Client: The target is a DUF2007 domain-containing protein from Rhodobacterales, possibly a single domain of it: MKELIRTQDPTVMLYAKTVLDGVGITSFEADVNMSNLYGVLPRRLLVIDQDFDKALDALMSNGVDADFSNGY

The starting design is a 90-residue minibinder: MSMEAIRELVSSKNKIVIDRYNAVKRLRKAGKLKSKEKQELFYSLRVKMYAMGSLNIYSKKAESKKELEEIENEAENVLKEFDELLKKMQ

In silico complex, binder last:
Amino acid sequence: MKELIRTQDPTVMLYAKTVLDGVGITSFEADVNMSNLYGVLPRRLLVIDQDFDKALDALMSNGVDADFSNGY
Amino acid sequence: MSMEAIRELVSSKNKIVIDRYNAVKRLRKAGKLKSKEKQELFYSLRVKMYAMGSLNIYSKKAESKKELEEIENEAENVLKEFDELLKKMQ
């Protein structure tokens, strides 16, 4: 599995899943282990390796940017 | 108007919103959106762009003309709201 985006913003996560569903790509949302005491860990959006390039293109074409993990 | 013509209207609005959103995103990456007010407007613009993108995806899945007409009407409302926010940015 490969990570497409990592974000704390649920609107980014929801929209990214909507975009991937629109092009027929199955995605998986994963949490990071919460053993870290210093803040809220972001959620990860994952796809199988064979779908990564198509999924990334779909996200970028629809205005989703990998830099969203920085809190914007 | 045919169902495909309605889908094309929604797609056209989506392209307009994405292009305008990307222009503002370039200003943000260049450090030109420094005030708290402009940063909040940027996030509001993003929400409207996401709404429009979702409506475009839904329009491709819609199977009735009535459903498409409702989607296009909402797309027009979202475009108007996006443009109002964009004017405040400028």

Where do they meet?

Consultant: The binder's first two helices face a helical surface of the target, from Thr11 to Asp21, along with nearby Asp9 and the stretch from Asn62 to Tyr72. The site mixes nonpolar patches with acidic side chains. All structures and changes in binding here are computed, not measured.

Client: The starting design is our template until a variant beats it. Round 1 makes Y43I and I57E, where the old residues rest on the target's Tyr72 and its Thr18 and Val19, respectively. What happens?

Consultant: Predicted affinity is much lower, and no reliable pose emerges. A charge against the target's Val19 is plausibly costly, but either substitution could be responsible.

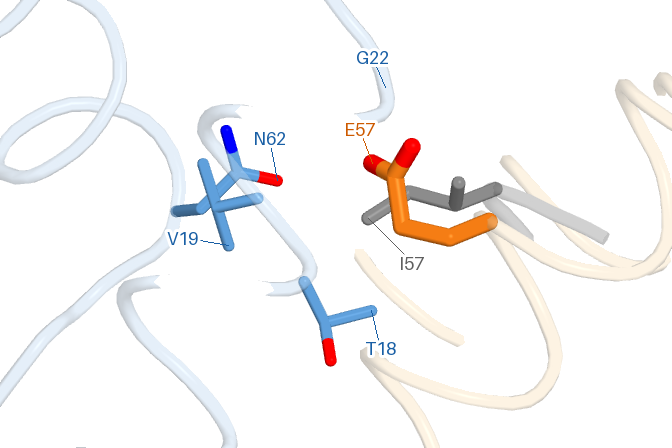
I57E near target Thr18, Val19, Gly22 and Asn62, with the old side chain gray, the new one orange and target residues blue. Here and below, any dashes link polar atoms that lie close in one sampled model; only those that persist from model to model count as bonds in the text.

Client: Round 2 is R28D. The binder's Arg28 lies against target Tyr72.

Consultant: The modelled interaction gets weaker. The aspartate finds no lasting partner, and the target's Asp65 and Asp67 may repel it.

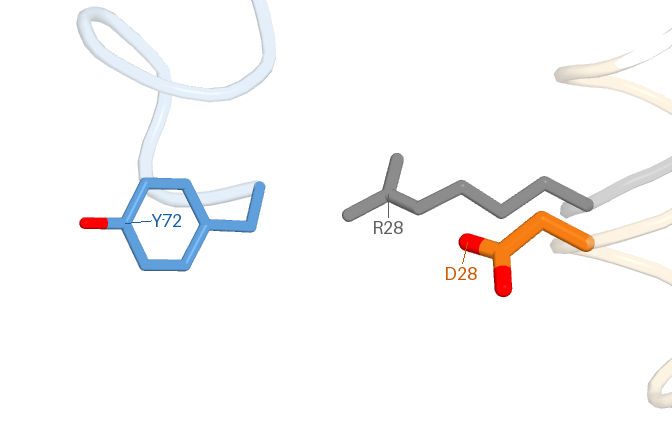
R28D beside target Tyr72.

Client: In round 3, K25R replaces a lysine that forms a salt bridge with target Asp65.

Consultant: Predicted affinity is essentially unchanged, so the template stays. Arginine keeps the bridge and leans on that aspartate, suggesting that either positive residue serves here.

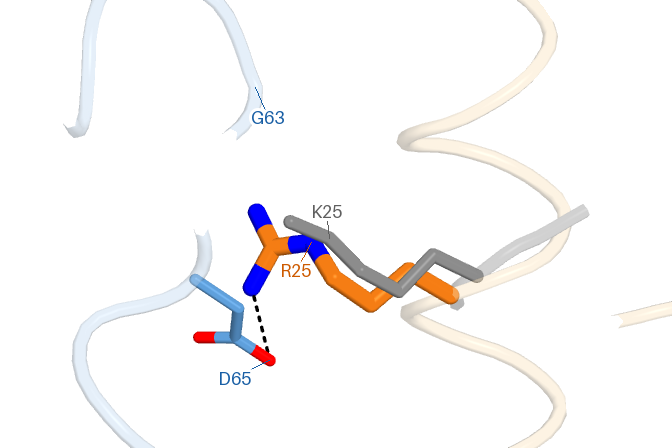
K25R with target Gly63 and Asp65.

Client: Round 4 pairs I57L with Y58E. The isoleucine covers target Thr18 and Val19, while the tyrosine only grazes that threonine.

Consultant: This weakens the modelled interaction and leaves the pose uncertain. Leucine may fit the patch less well, or the target's Asp21 may repel the glutamate.

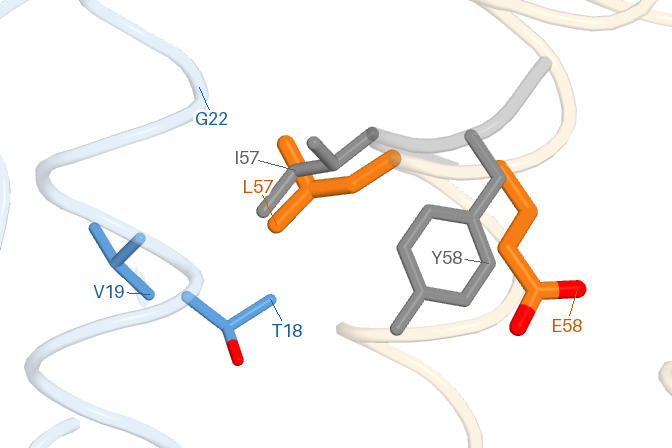
I57L and Y58E near target Thr18, Val19 and Gly22.

Client: What about K29R with Y58L in round 5? The lysine pairs with target Asp65 and Asp67, and the tyrosine brushes target Thr18.

Consultant: Predicted affinity is lower. With no dependable pose, there are no contacts to explain why or to single out one substitution.

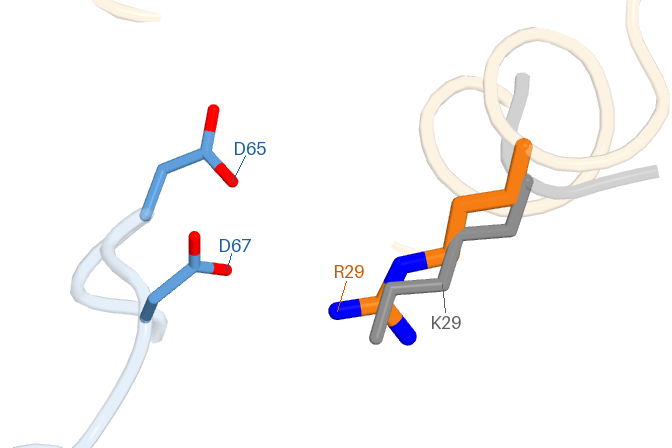
K29R beside target Asp65 and Asp67.

Client: Round 6 is S54I, at a serine lightly touching target Tyr15 and Thr18.

Consultant: The modelled interaction is weaker, and the binder's placement becomes unclear. A bulkier, branched side chain may crowd the target's helix.

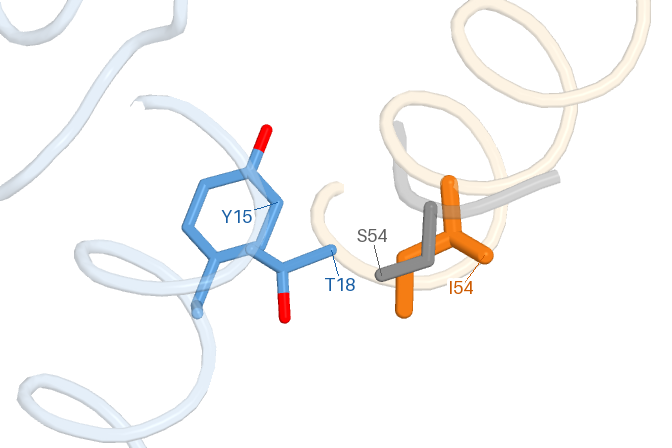
S54I next to target Tyr15 and Thr18.

Client: Round 7 combines R28Y, at the contact with target Tyr72, and Y58T, at the edge of target Thr18.

Consultant: Predicted affinity holds about level, and the template is kept. Neither new residue steadily engages the target, so both old contacts seem dispensable. That points to charge as the likely trouble with R28D.

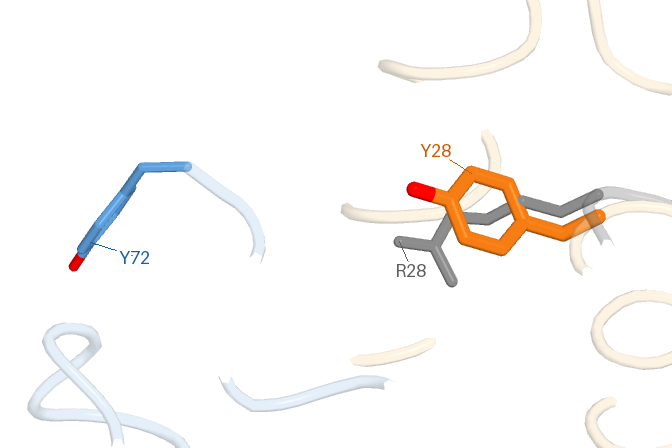
R28Y near target Tyr72.

Client: Round 8 makes Y50L. This tyrosine sits against the target's Thr11, Val12 and Tyr15.

Consultant: The modelled interaction gets far weaker, with no trustworthy pose. Leucine is hydrophobic too, but probably cannot replace the flat ring and its hydroxyl.

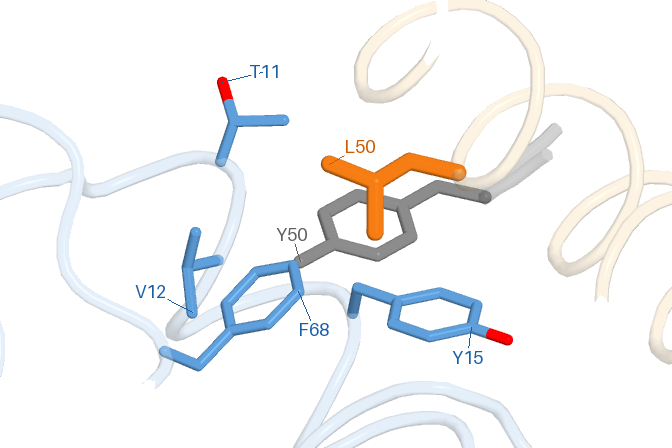
Y50L among target Thr11, Val12, Tyr15 and Phe68.

Client: Round 9 puts Y50W on that same patch and adds I57T, where isoleucine meets target Thr18 and Val19.

Consultant: Predicted affinity falls steeply, and the complex has no clear arrangement. Two nonpolar contacts change at once, so this round cannot apportion the loss.

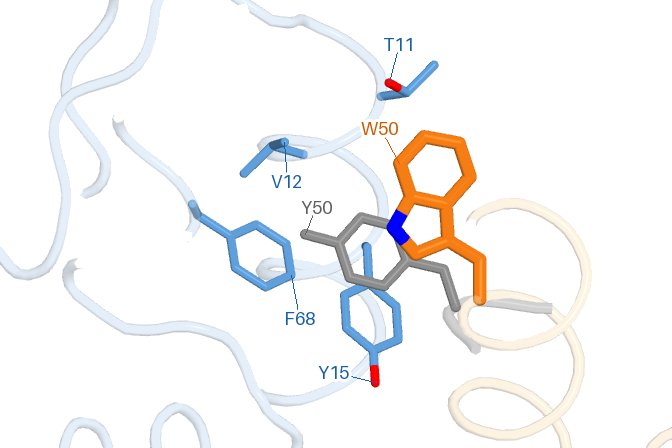
Y50W facing target Thr11, Val12, Tyr15 and Phe68.

Client: Round 10 brings R28E and S54K. The arginine contacts target Tyr72, and the serine skims target Tyr15 and Thr18.

Consultant: The result is a much weaker modelled interaction, without a settled pose. An acid at binder position 28 and bulk at 54 may both contribute, as rounds 2 and 6 suggest.

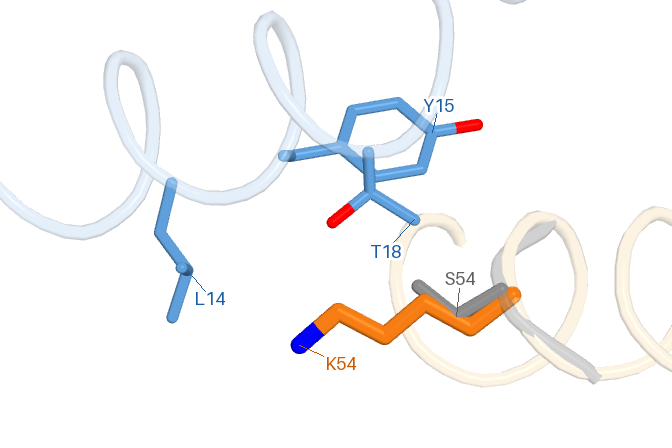
S54K near target Leu14, Tyr15 and Thr18.

Client: And R46W in round 11? That arginine forms a salt bridge with target Asp9 and rests on target Phe68.

Consultant: Predicted affinity is far lower, and the binder cannot be placed reliably. Tryptophan cannot pair with an acid, and its rigid bulk may also fit poorly.

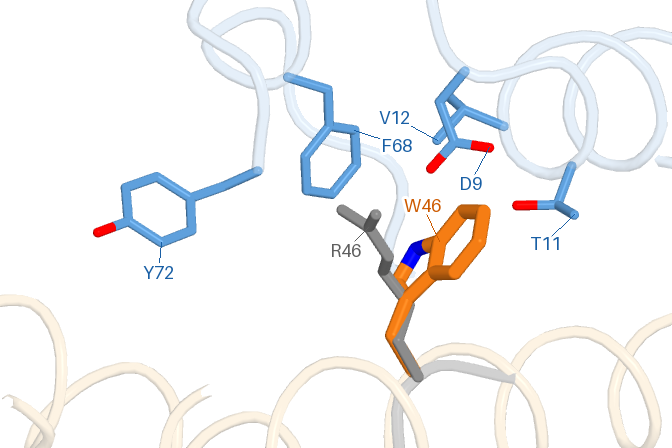
R46W laid onto the template's pose, with target Asp9, Thr11, Val12, Phe68 and Tyr72.

Client: Round 12 takes Y50W alone, replacing the ring on target Thr11, Val12 and Tyr15.

Consultant: The modelled interaction weakens greatly, with no convincing pose. Since leucine also fares badly, the patch appears to suit tyrosine's particular shape or hydroxyl. Y50W could account for round 9, leaving the effect of I57T unknown.

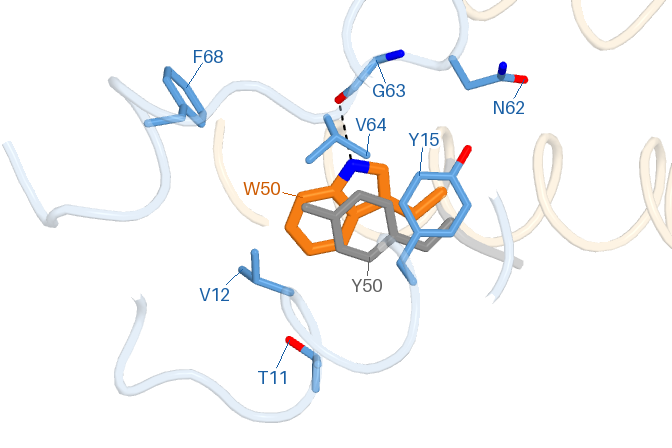
Y50W with target residues including Thr11, Val12, Tyr15 and Val64.

Client: Round 13 makes I18L and M49Q. The isoleucine lies on target Asn62, the methionine on target Gly63.

Consultant: Predicted affinity is much higher, and this becomes the template. The binder's Gln49 hydrogen-bonds to target Tyr15 and the backbone of target Asn62, while the leucine only brushes target Ser61 through Gly63. Binder Lys25 also gains a hydrogen bond to the backbone of target Gly63. Glutamine's amide plausibly satisfies polar groups that methionine cannot, although neither substitution is tested alone.

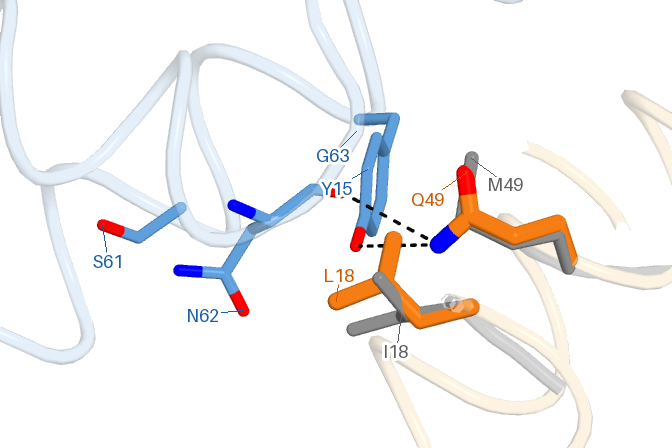
M49Q and I18L near target Tyr15, Ser61, Asn62 and Gly63.

Client: On that template, round 14 adds K25R and N56F. The lysine engages target Gly63 and Asp65, and the asparagine has no regular target partner.

Consultant: The modelled interaction gets weaker. Arginine retains the salt bridge but lacks the backbone hydrogen bond, and phenylalanine finds nothing steady to touch. The missing bond may matter, though N56F could share the cost.

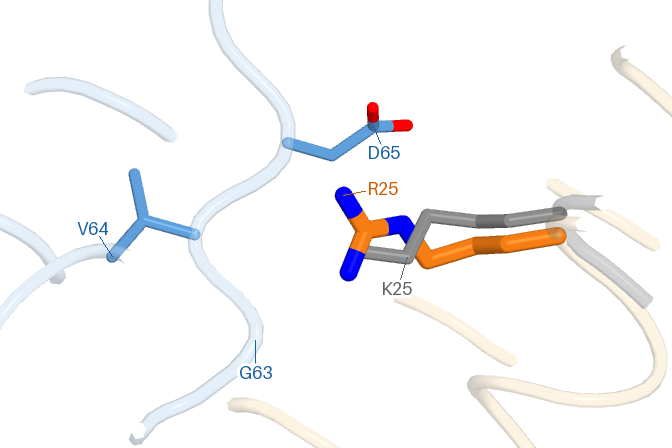
K25R beside target Gly63, Val64 and Asp65.

Client: Round 15 is L18K with K61R. The leucine skirts target Ser61 through Gly63, and binder Lys61 pairs with target Asp21.

Consultant: Predicted affinity drops a long way. The new lysine hydrogen-bonds to the backbone of target Ser61, and binder Arg46 and Tyr50 gain contacts with target Asp65. However, the bridge to target Asp21 disappears, as do the bonds from binder Lys25 to target Gly63 and binder Gln49 to target Tyr15. Those losses presumably outweigh the gains.

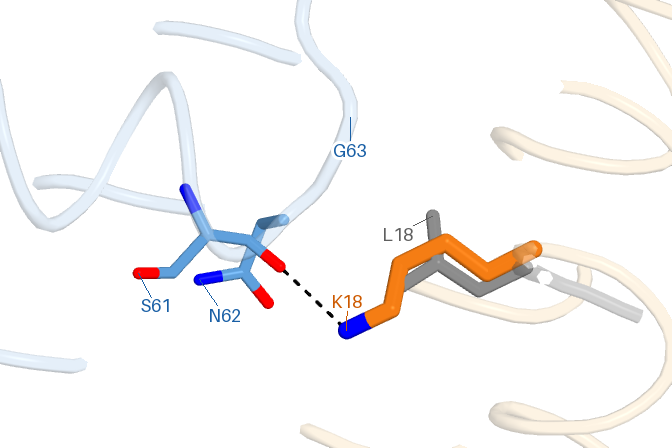
L18K near target Ser61, Asn62 and Gly63.

Client: Round 16 tries S54I on the current template, whose serine still just reaches target Tyr15 and Thr18.

Consultant: Here the modelled interaction is much weaker. Isoleucine does settle against target Tyr15, so the contacts alone don't explain it. It may crowd a ring that binder Gln49 and Tyr50 also use.

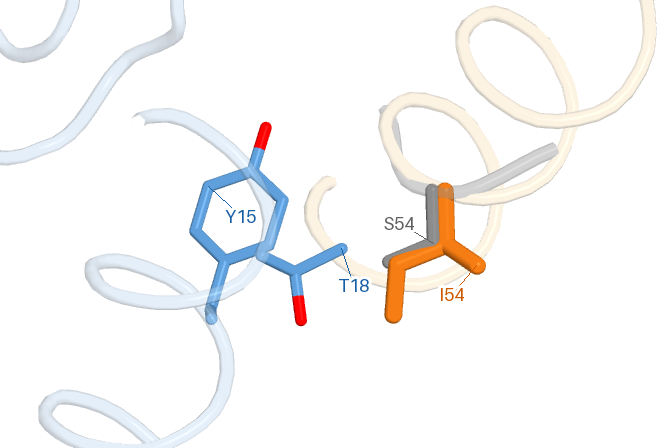
S54I with target Tyr15 and Thr18.

Client: Round 17 is Y50K. The tyrosine now touches target Val64 as well as Thr11, Val12 and Tyr15.

Consultant: Predicted affinity is sharply lower, and the pose is unresolved. A flexible, charged chain is probably a poor match for this largely nonpolar patch.

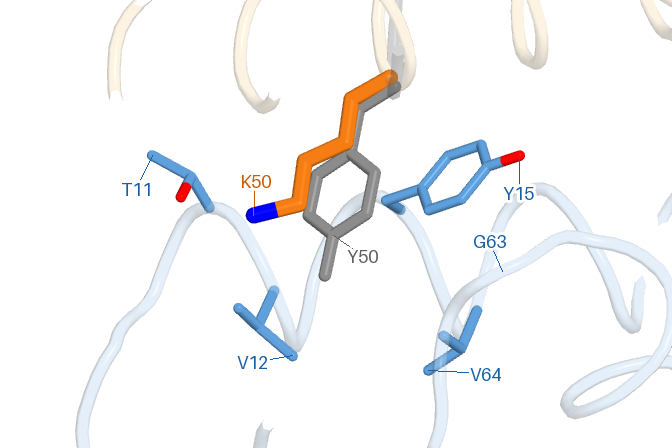
Y50K among target Thr11, Val12, Tyr15, Gly63 and Val64.

Client: In round 18, Y21Q replaces a tyrosine in marginal contact with target Gly63.

Consultant: The modelled interaction gets stronger, so Y21Q joins the template. The glutamine has no persistent target contact, but target Asp65 changes partners, losing its salt bridge to binder Lys25 and gaining bridges to binder Arg28 and Arg46. Removing the ring may let those arginines approach.

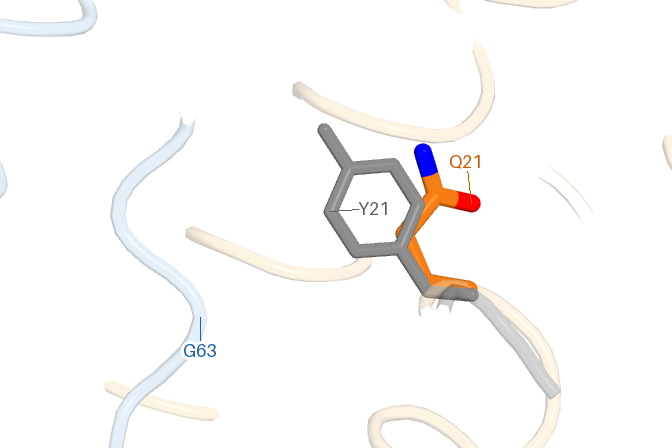
Y21Q beside target Gly63.

Client: Round 19 combines M52L and S54I. The methionine has no stable target contact, and the serine grazes target Tyr15 and Thr18.

Consultant: Predicted affinity is lower. Leucine stays unengaged, while isoleucine again presses on target Tyr15. Given its showing alone on earlier templates, S54I is the likelier cause.

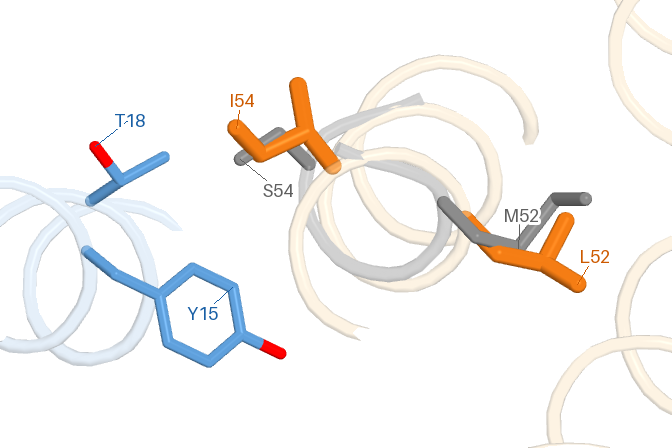
S54I and M52L near target Tyr15 and Thr18.

Client: Which design comes out best overall?

Consultant: The round 18 template, carrying I18L, Y21Q and M49Q, has a confidently modelled interface and much higher predicted affinity than the start: MSMEAIRELVSSKNKIVLDRQNAVKRLRKAGKLKSKEKQELFYSLRVKQYAMGSLNIYSKKAESKKELEEIENEAENVLKEFDELLKKMQ

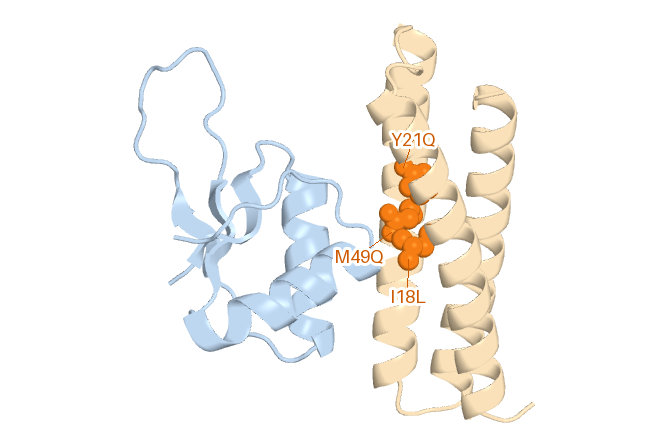
The whole final complex, with the target pale blue, the binder pale orange and the I18L, Y21Q and M49Q side chains as orange spheres.

Client: So what does this target want from a binder?

Consultant: The predictions favor nonpolar packing flanked by positive charges. On the binder's second helix, that means tyrosine at 50 against target Thr11, Val12 and Tyr15, also hydrogen-bonding to the backbone of target Asp65. Binder Ile57 covers target Thr18 and Val19, and binder Lys61 pairs with target Asp21, though neither is ever changed alone. Binder Arg46 bridges to target Asp9 and Asp65, sharing the latter with binder Arg28.

They also favor hydrogen-bond donors for the target's backbone at Asn62 and Gly63, supplied by binder Gln49 and Lys25. Binder position 54 does best as a small serine, and 21 does better as glutamine than tyrosine. In the binder, the predictions argue against an acid at 28, bulk at 54, tryptophan at 46, and leucine, tryptophan or lysine at 50.